# Fitting a minibinder to a response regulator

How does a small protein hold on to a surface that is both oily and charged? This site, on a response regulator from an uncultured Jannaschia species, offers a helix with exposed hydrophobic side chains, bordered by acidic and basic groups and by loops. Covering hydrocarbon is generally favorable, but covering a charge costs it water, and something must make up the loss.

The target's sequence: MVSLRPLEGKRVLLAEDETLVALFLARFLGKQGAEVLTIASLEQGRKLDVDTFDHAVLDVCLDDGEVYPLARRLEQAGVPIVFHTGYGDTLRELRTFADAVILTKPAHGAAILAAIQSQAVDVLDVAEAGSS

The starting binder, 94 residues long: MNDFEEIIKLQRQIISELKSGSDEEFIEENLKEFLEYLKKIKDREEEIEFIYKIIKDIYIIFKELEDEDEDFREKIYKLIIKKLEELIKKLENQ

Predicted starting complex, target first:
């Protein structure tokens, strides 16, 4: 029984090249009401219209390189970013994304949801987001 | 037994348990023990650190499978097996 769908009506980009993790996280976020688009590569990301997403969850390392070019497009589009990064990844570039949330792998789906919710700024939902 | 040989052995054990339909609590316990073993390895090579991260993902996902339907659980089982086989091959090709 689902009594709350906190991501209902939200479109989430998930960039994750590990099929197991991608499938599980997309399923989890979908149960929260999200429409999830999963990509496994930067090449797939180049084809995206990033303006259509409400949130992004990005692994730092994809098979064809680091996610930063895609992350910059998302940042410029005003899309909040959650980085889902491995231990030992360089934090230098990640820190240049001022409003991004950085989660160390393995992050539970609940932790990713909480990170997304901490980024939600919606005047109608301020009390639920804990903005004050 | 050196650390690579033990890691391969533990992965094969988990694969066998998944394929044979062993009790999920038993498999979860073995994943936890495998993860604890990996955490204790000193001077971890990049490949062992990579495997540690993957096994940690598998452990977390496996714990949450209890709440999923049978079709999704079966799909996850197949993906875990495939991933473990890939990791074994990577170690054997070093």
């Amino acid at each position: 029984m689902v009594s709350l769908r906190p991501l209902e009506g939200k479109r989430v980009l998930l960039a994750e090249d590990e099929t197991l993790v991608a499938l599980f996280l997309a399923r989890f976020l979908g149960k929260q009401g999200a429409e999830v688009l999963t990509i496994a590569s930067l090449e797939q990301g180049r084809k995206l219209d990033v303006d259509t997403f409400d949130h992004a969850v990005l692994d730092v390392c994809l098979d064809d390189g680091e996610v930063y070019p895609l992350a910059r497009r998302l940042e410029q589009a005003g899309v909040p970013i959650v980085f889902h990064t491995g231990y030992g990844d360089t934090l230098r570039e990640l820190r240049t994304f001022a409003d991004a949330v950085i989660l160390t792998k393995p992050a539970h789906g609940a932790a990713i949801l909480a990170a997304i919710q901490s980024q939600a700024v919606d005047v109608l939902d301020v009390a639920e987001a804990g903005s004050s | 037994m050196n650390d690579f040989e033990e890691i391969i052995k533990l992965q094969r054990q988990i694969i066998s348990e998944l394929k044979s339909g062993s009790d999920e609590e038993f498999i979860e316990e073995n994943l936890k023990e495998f993860l604890e073993y990996l955490k204790k390895i000193k001077d971890r090579e990049e490949e062992i650190e990579f495997i540690y991260k993957i096994i940690k993902d598998i452990y977390i996902i496996f714990k949450e499978l209890e709440d999923e339907d049978e079709d999704f659980r079966e799909k996850i089982y197949k993906l875990i097996i495939k991933k473990l086989e890939e990791l074994i091959k990577k170690l054997e090709n070093q």

The binder's third and fourth helices face the target's Leu20, Val21, Leu23 and Phe24. Around these lie the target's Glu18, Arg27 and Lys31, and a loop carrying Pro106 and His108.

All structures here, and all verdicts on binding, come from computation rather than measurement. Every mutation is in the binder, and each candidate is built from and compared with the current lead, initially the starting design.

## Lys83→Val

Lys83, on helix 4, forms a salt bridge with the target's Glu18. Could valine weaken the interaction? Yes, the predicted loss is large. No reliable bound structure emerges, plausibly because this design has no other salt bridge to Glu18.

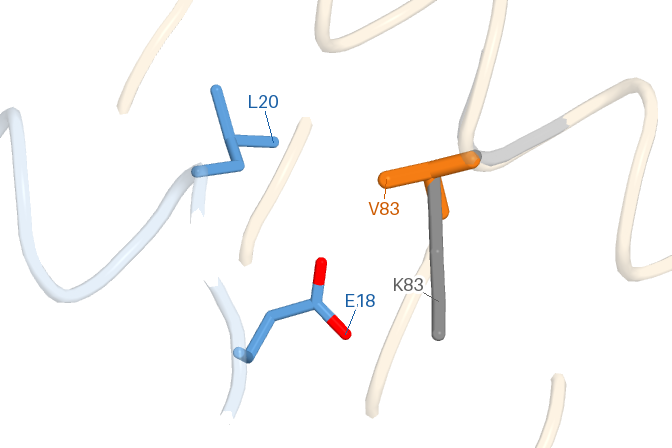
Lys83→Val, overlaid on the earlier pose near Glu18 and Leu20, with the old side chain gray, the new one orange and target residues blue. These views use one predicted model apiece and draw its polar contacts as dashes; only those that persist from model to model count as bonds in the text.

## Phe72→Glu

Phe72, on helix 4, rests against the target's Leu23, Phe24 and Arg27. Would glutamate be preferred? No, the current lead is predicted to bind far better. The candidate's placement is uncertain, but a carboxylate seems a poor cover for hydrophobic neighbors, even with an arginine nearby.

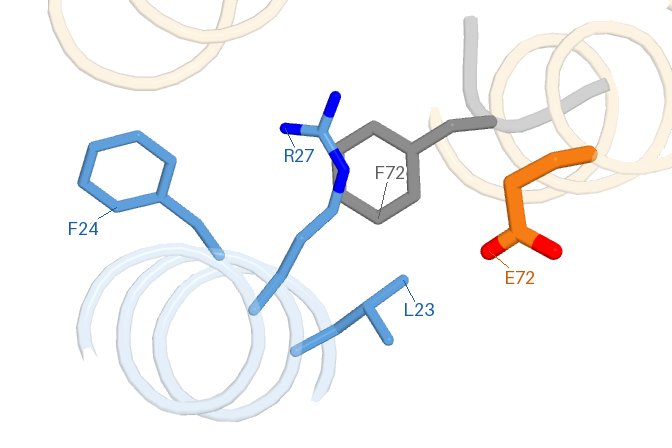
Phe72→Glu beside the target's Leu23, Phe24 and Arg27.

## Glu49→Gln/Glu68→Arg/Leu79→Met

Glu49, on helix 3, grazes the target's Tyr87; Glu68, in the following loop, pairs with its Arg27 and Lys31; and Leu79, on helix 4, touches its Leu20. Do these mutations strengthen, weaken or preserve binding? They preserve it, by this estimate, so the lead stays.

Gln49 and Arg68 make no lasting contact, while Met79 spreads over the target's Thr19, Leu20 and Leu23. The binder's Glu64 gains a hydrogen bond to the backbone of the target's Gly109. Gains may offset losses, or the lost salt bridges may matter little.

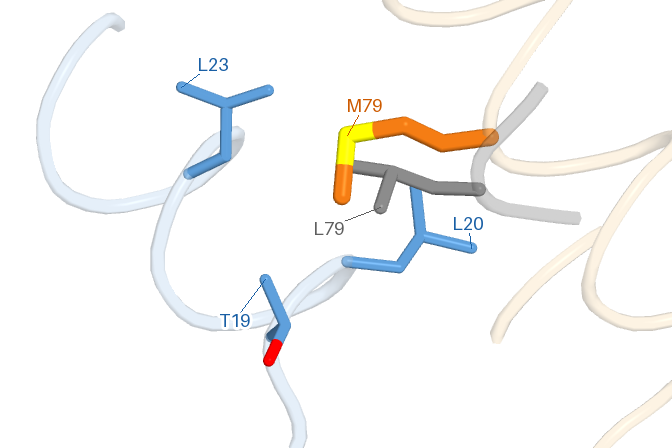
Leu79→Met beside the target's Thr19, Leu20 and Leu23.

## Glu64→Arg

Glu64, on helix 3, lies against the target's Phe24 and hydrogen-bonds to its His108. Could arginine weaken the interaction? Yes, it likely does, and the modelled complex becomes uncertain. A longer, positive side chain may sit badly beside the histidine.

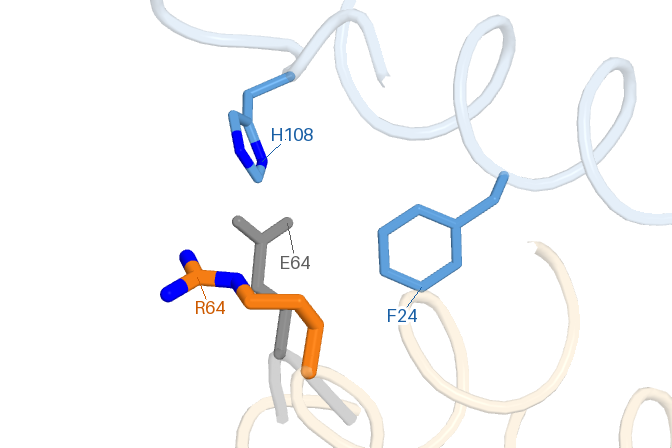
Glu64→Arg beside the target's Phe24 and His108.

## Phe72→Gln

Return to the ring that covers the target's Leu23, Phe24 and Arg27. Would neutral glutamine be preferred? No, predicted binding is far weaker, with no dependable pose. So glutamate's charge was probably not the whole problem: both replacements give up a broad nonpolar face.

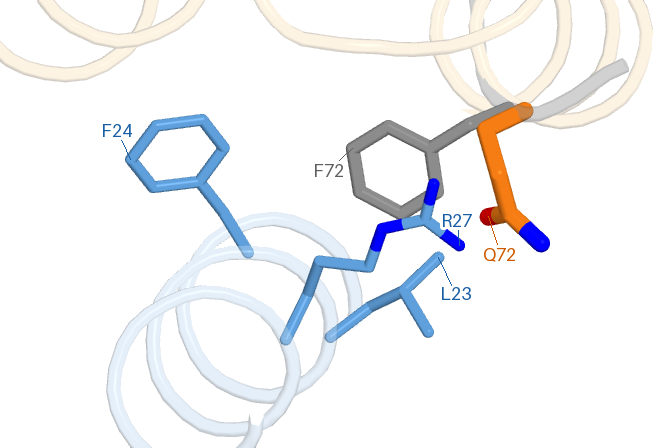
Phe72→Gln, overlaid on the earlier pose near the target's Leu23, Phe24 and Arg27.

## Glu68→Trp

Glu68 makes salt bridges to the target's Arg27 and Lys31. What is your best estimate for tryptophan: stronger, weaker or unchanged? Computed binding is about unchanged, and the lead stays. The indole settles against the target's Phe24, Arg27, Phe28 and Lys31, so packing apparently can substitute for charge pairing at this edge.

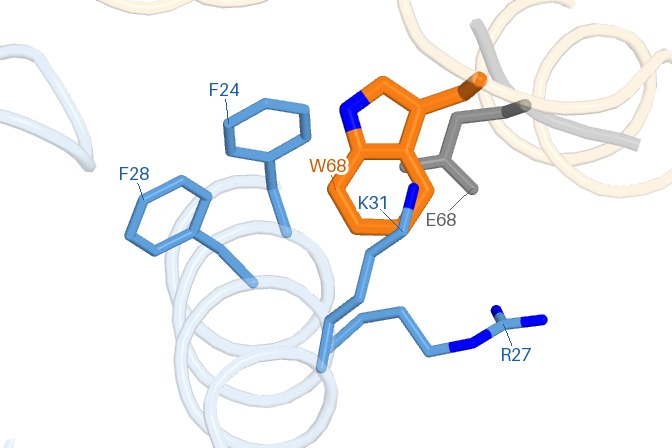
Glu68→Trp beside the target's Phe24, Arg27, Phe28 and Lys31.

## Asp69→Asn/Phe72→Trp/Leu79→Ile

The loop residue Asp69 pairs with the target's Arg27, Phe72 covers its Leu23, Phe24 and Arg27, and Leu79 meets its Leu20. Could these mutations weaken the interaction? Yes, greatly, in the prediction. The candidate has no well-defined placement. A lost charge, a larger ring or altered branching could each be responsible, and we cannot separate them.

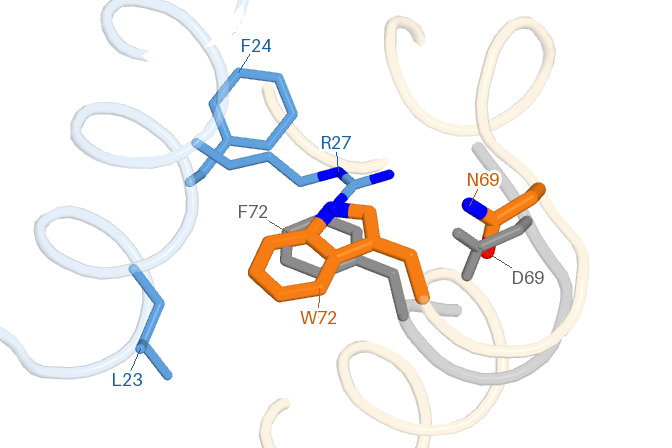
Phe72→Trp and Asp69→Asn near the target's Leu23, Phe24 and Arg27.

## Phe72→Arg

Arginine has a flat end group, as does the phenylalanine lying on the target's Leu23, Phe24 and Arg27. Would it be preferred? No, the current lead is expected to bind far better. The pose is unresolved; presumably arginine covers hydrocarbon poorly and may also repel Arg27.

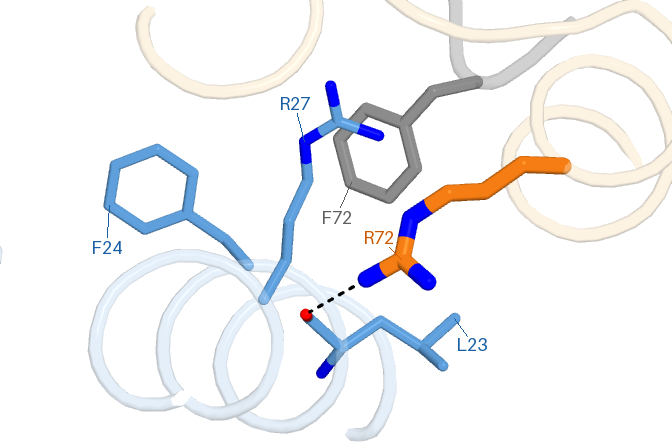
Phe72→Arg beside the target's Leu23, Phe24 and Arg27.

## Phe72→Lys

Lysine offers a flexible chain in place of the ring's contacts with the target's Leu23, Phe24 and Arg27. Does it strengthen, weaken or preserve binding? It weakens it sharply, by this estimate, and leaves no trustworthy pose. Acidic, neutral polar and basic replacements all fare alike, suggesting that hydrophobic coverage is what counts here.

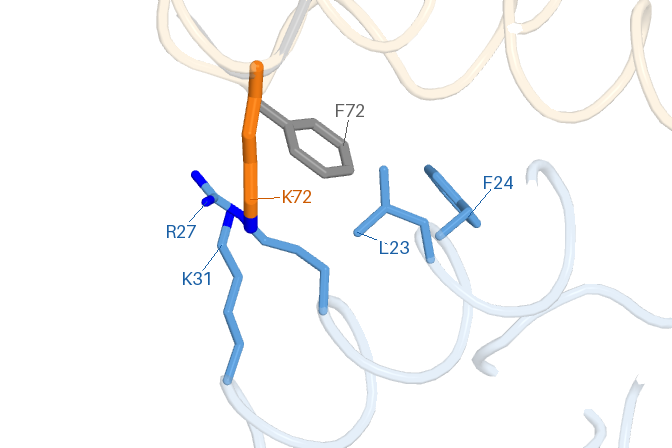
Phe72→Lys, overlaid on the earlier pose near the target's Leu23, Phe24, Arg27 and Lys31.

## Ser20→Lys/Lys56→Gln/Lys83→Ile

The binder's Ser20, on helix 1, makes no steady target contact. Lys56, on helix 3, leans on the target's Pro106, and Lys83 pairs with its Glu18. Could these mutations weaken the interaction? Yes, they likely do.

The binder's Lys20 and Gln56 hold no contact, and Ile83 touches the target's Leu20. The binder's Lys75 loses the target's Leu23, while its Asp57 now lies close to the like-charged Glu18. An uncompensated Glu18 is again a plausible cost, though the mutations are not tested separately.

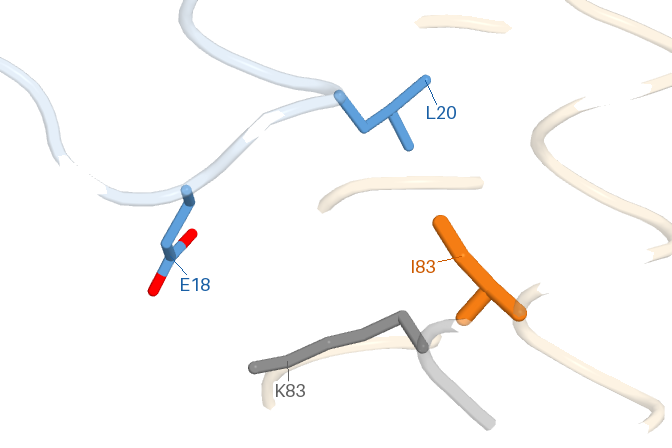
Lys83→Ile beside the target's Glu18 and Leu20.

## Leu79→Phe

Leu79 packs against the target's Leu20. Would a larger hydrophobe, phenylalanine, be preferred? No, predicted binding falls steeply, and no convincing complex forms. Methionine was accommodated here alongside other mutations, so the rigid ring may simply be the wrong shape.

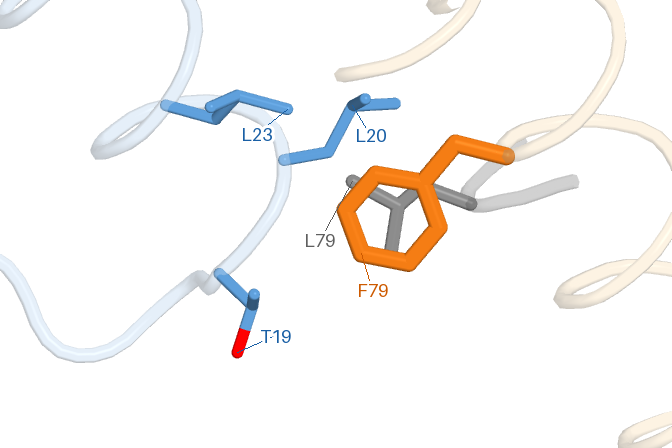
Leu79→Phe beside the target's Thr19, Leu20 and Leu23.

## Ile61→Met/Asp67→Glu/Glu68→Gln

On helix 3, Ile61 sits against the target's Leu20, Val21 and Phe24, and Asp67 brushes its Lys31. Glu68 pairs with the target's Arg27 and Lys31. Is binding strengthened, weakened or preserved? Greatly weakened, by this estimate, with no settled pose. Since position 68 has tolerated other changes, the central Ile61 is a reasonable suspect, but only a suspect.

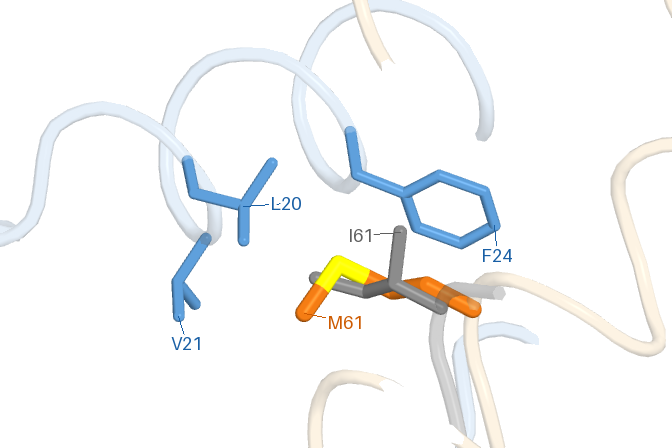
Ile61→Met beside the target's Leu20, Val21 and Phe24.

## Ile76→Met

Ile76, on helix 4, touches the target's Leu20. Could methionine weaken the interaction? Unlikely; it is predicted to strengthen it, and this candidate becomes the current lead.

Met76 reaches the target's Leu23 and Phe24 as well as Leu20, and the binder's Leu79 also picks up Leu23. A longer, unbranched chain probably fills space that isoleucine left open.

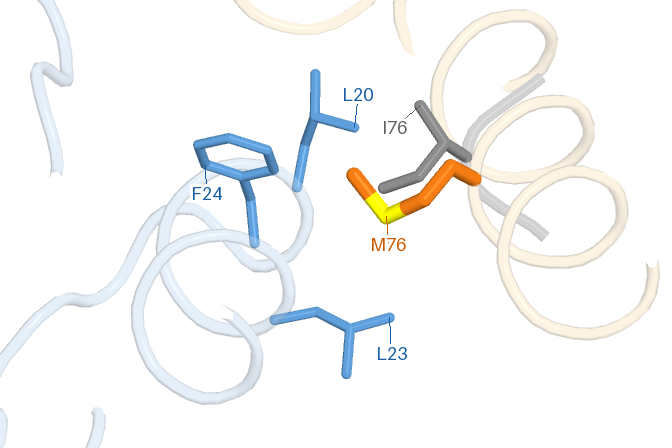
Ile76→Met beside the target's Leu20, Leu23 and Phe24.

## Ile54→Lys

Ile54, on helix 3, has no steady contact with the target. Would lysine be preferred? Yes, it is predicted to bind better, and it joins Met76 in the current lead. Lys54 forms a salt bridge with the target's Glu18, which likely explains the gain: an idle position now supplies a complementary charge.

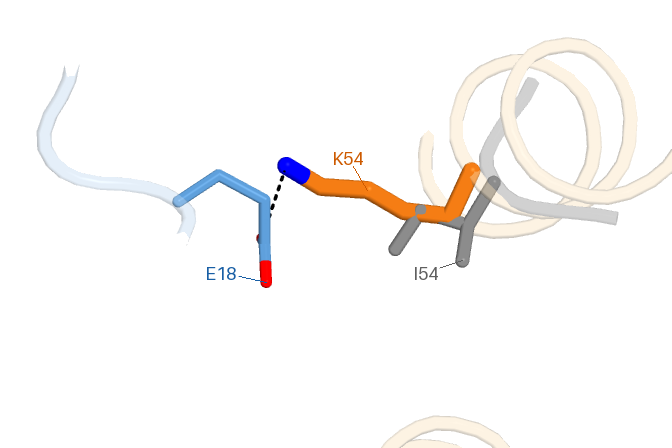
Ile54→Lys beside the target's Glu18.

## Lys53→Arg/Ile60→Lys/Glu68→Ile

On helix 3, Lys53 now only skims the target's Tyr87, while Ile60 covers its Pro106 and His108. Glu68 still pairs with the target's Arg27 and Lys31. Is binding strengthened, weakened or preserved? Greatly weakened, by this estimate.

Arg53 packs on Tyr87, Lys60 keeps Pro106 but loses His108, and Ile68 makes no lasting contact. The binder's Glu64 gains packing on His108 and hydrogen bonds to it and to the target's Gly109 backbone, yet added contacts do not ensure a better design. A charge at hydrophobic position 60 may be the cost, though it is not isolated.

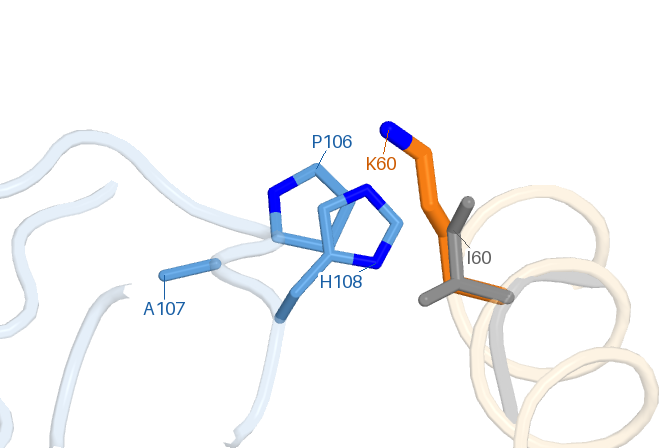
Ile60→Lys beside the target's Pro106, Ala107 and His108.

## Phe4→Ala/Lys53→Gln/Lys83→Val

Phe4, on helix 1, has no steady target contact, Lys53 skims the target's Tyr87, and Lys83 both packs and pairs with its Glu18. Could these mutations weaken the interaction? Unlikely; they are predicted to strengthen it, and all three enter the current lead.

Ala4 stays off the interface, Gln53 brushes the target's Lys105, and Val83 packs on its Leu20. Why is valine acceptable now, when it was so costly alone? Probably Lys54 has taken over Glu18, freeing position 83 for hydrophobic contact. The gain itself cannot be assigned to any single mutation.

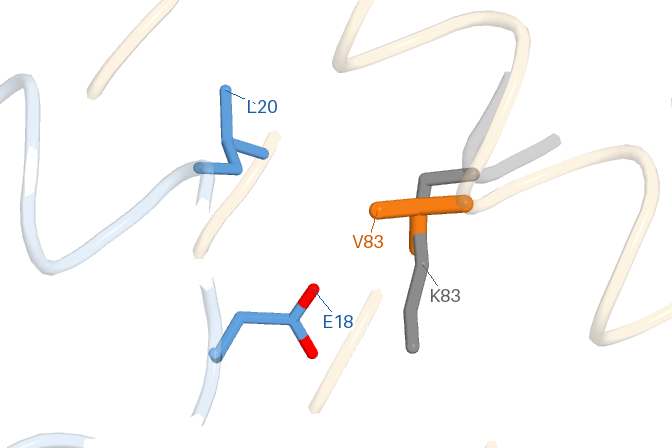
Lys83→Val beside the target's Glu18 and Leu20.

## Asn93→Lys

Asn93, at the end of helix 4, makes no steady target contact. Would lysine be preferred? No; neither is predicted to bind better, so the lead stays. Lys93 is likewise out of reach, which presumably explains the indifference.

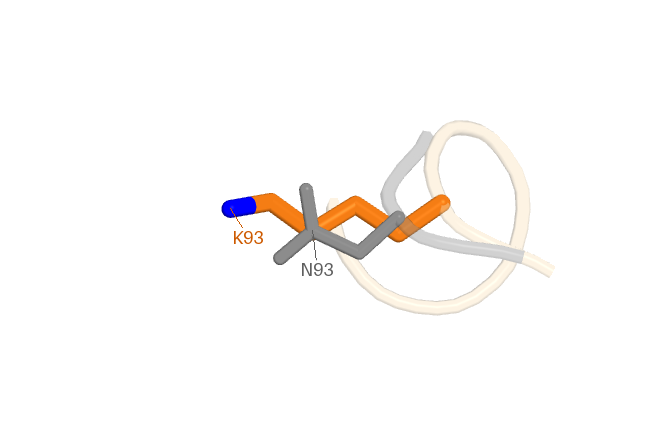
Asn93→Lys, with no target residue close enough to draw.

## Ile80→Met

Ile80, on helix 4, touches the target's Leu20. Does methionine strengthen, weaken or preserve binding? It preserves it, by this estimate, and isoleucine is retained. Met80 touches only the same leucine; unlike Met76, it appears to find no additional surface.

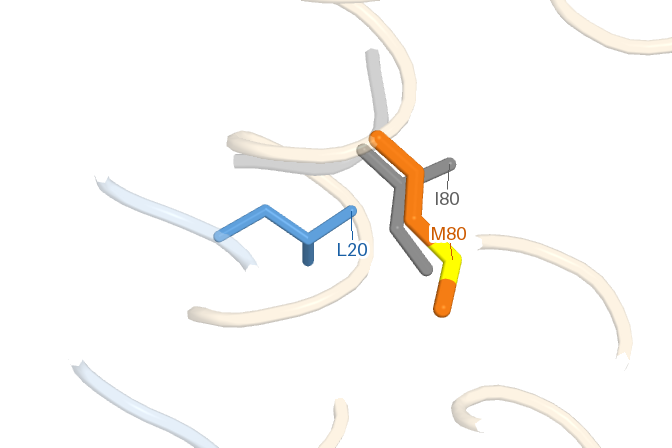
Ile80→Met beside the target's Leu20.

## What this target wants

The best design carries Phe4→Ala/Lys53→Gln/Ile54→Lys/Ile76→Met/Lys83→Val. It has a confidently modelled interface and is predicted to bind far better than the start.

Its sequence: MNDAEEIIKLQRQIISELKSGSDEEFIEENLKEFLEYLKKIKDREEEIEFIYQKIKDIYIIFKELEDEDEDFREKMYKLIIKVLEELIKKLENQ

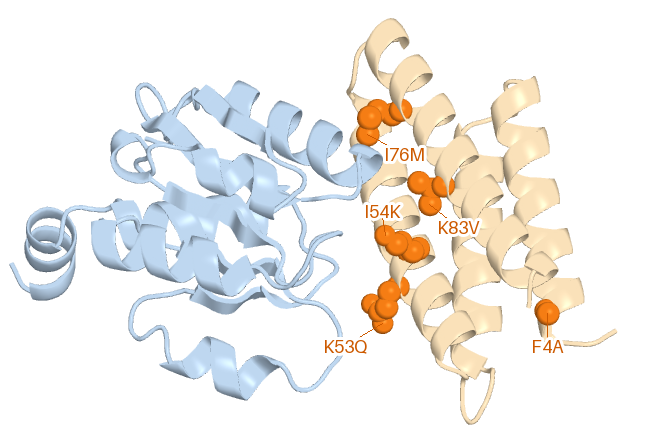
The final complex, with the target pale blue, the binder pale orange and side chains that differ from the start as orange spheres.

The predictions favor a closely fitted hydrophobic cover over the target's Leu20, Val21, Leu23 and Phe24. The binder supplies it with Ile61, the aromatic Phe72 and the flexible Met76, supported by aliphatic side chains at 79, 80 and 83. Ile60 extends that cover to the target's Pro106 and His108, although its importance, like that of Ile61, is inferred only from combined mutations.

They also favor a positive partner for the target's Glu18. Lys54 serves, and only with it present does a candidate that is hydrophobic at 83 come out ahead. At the other edge, the binder's Asp69 and Glu68 meet the target's Arg27, with Glu68 also reaching Lys31; tryptophan does about as well at 68.

By these predictions, avoid polar or charged residues at binder position 72, phenylalanine at 79, arginine at 64, and any change that leaves the target's Glu18 without a partner.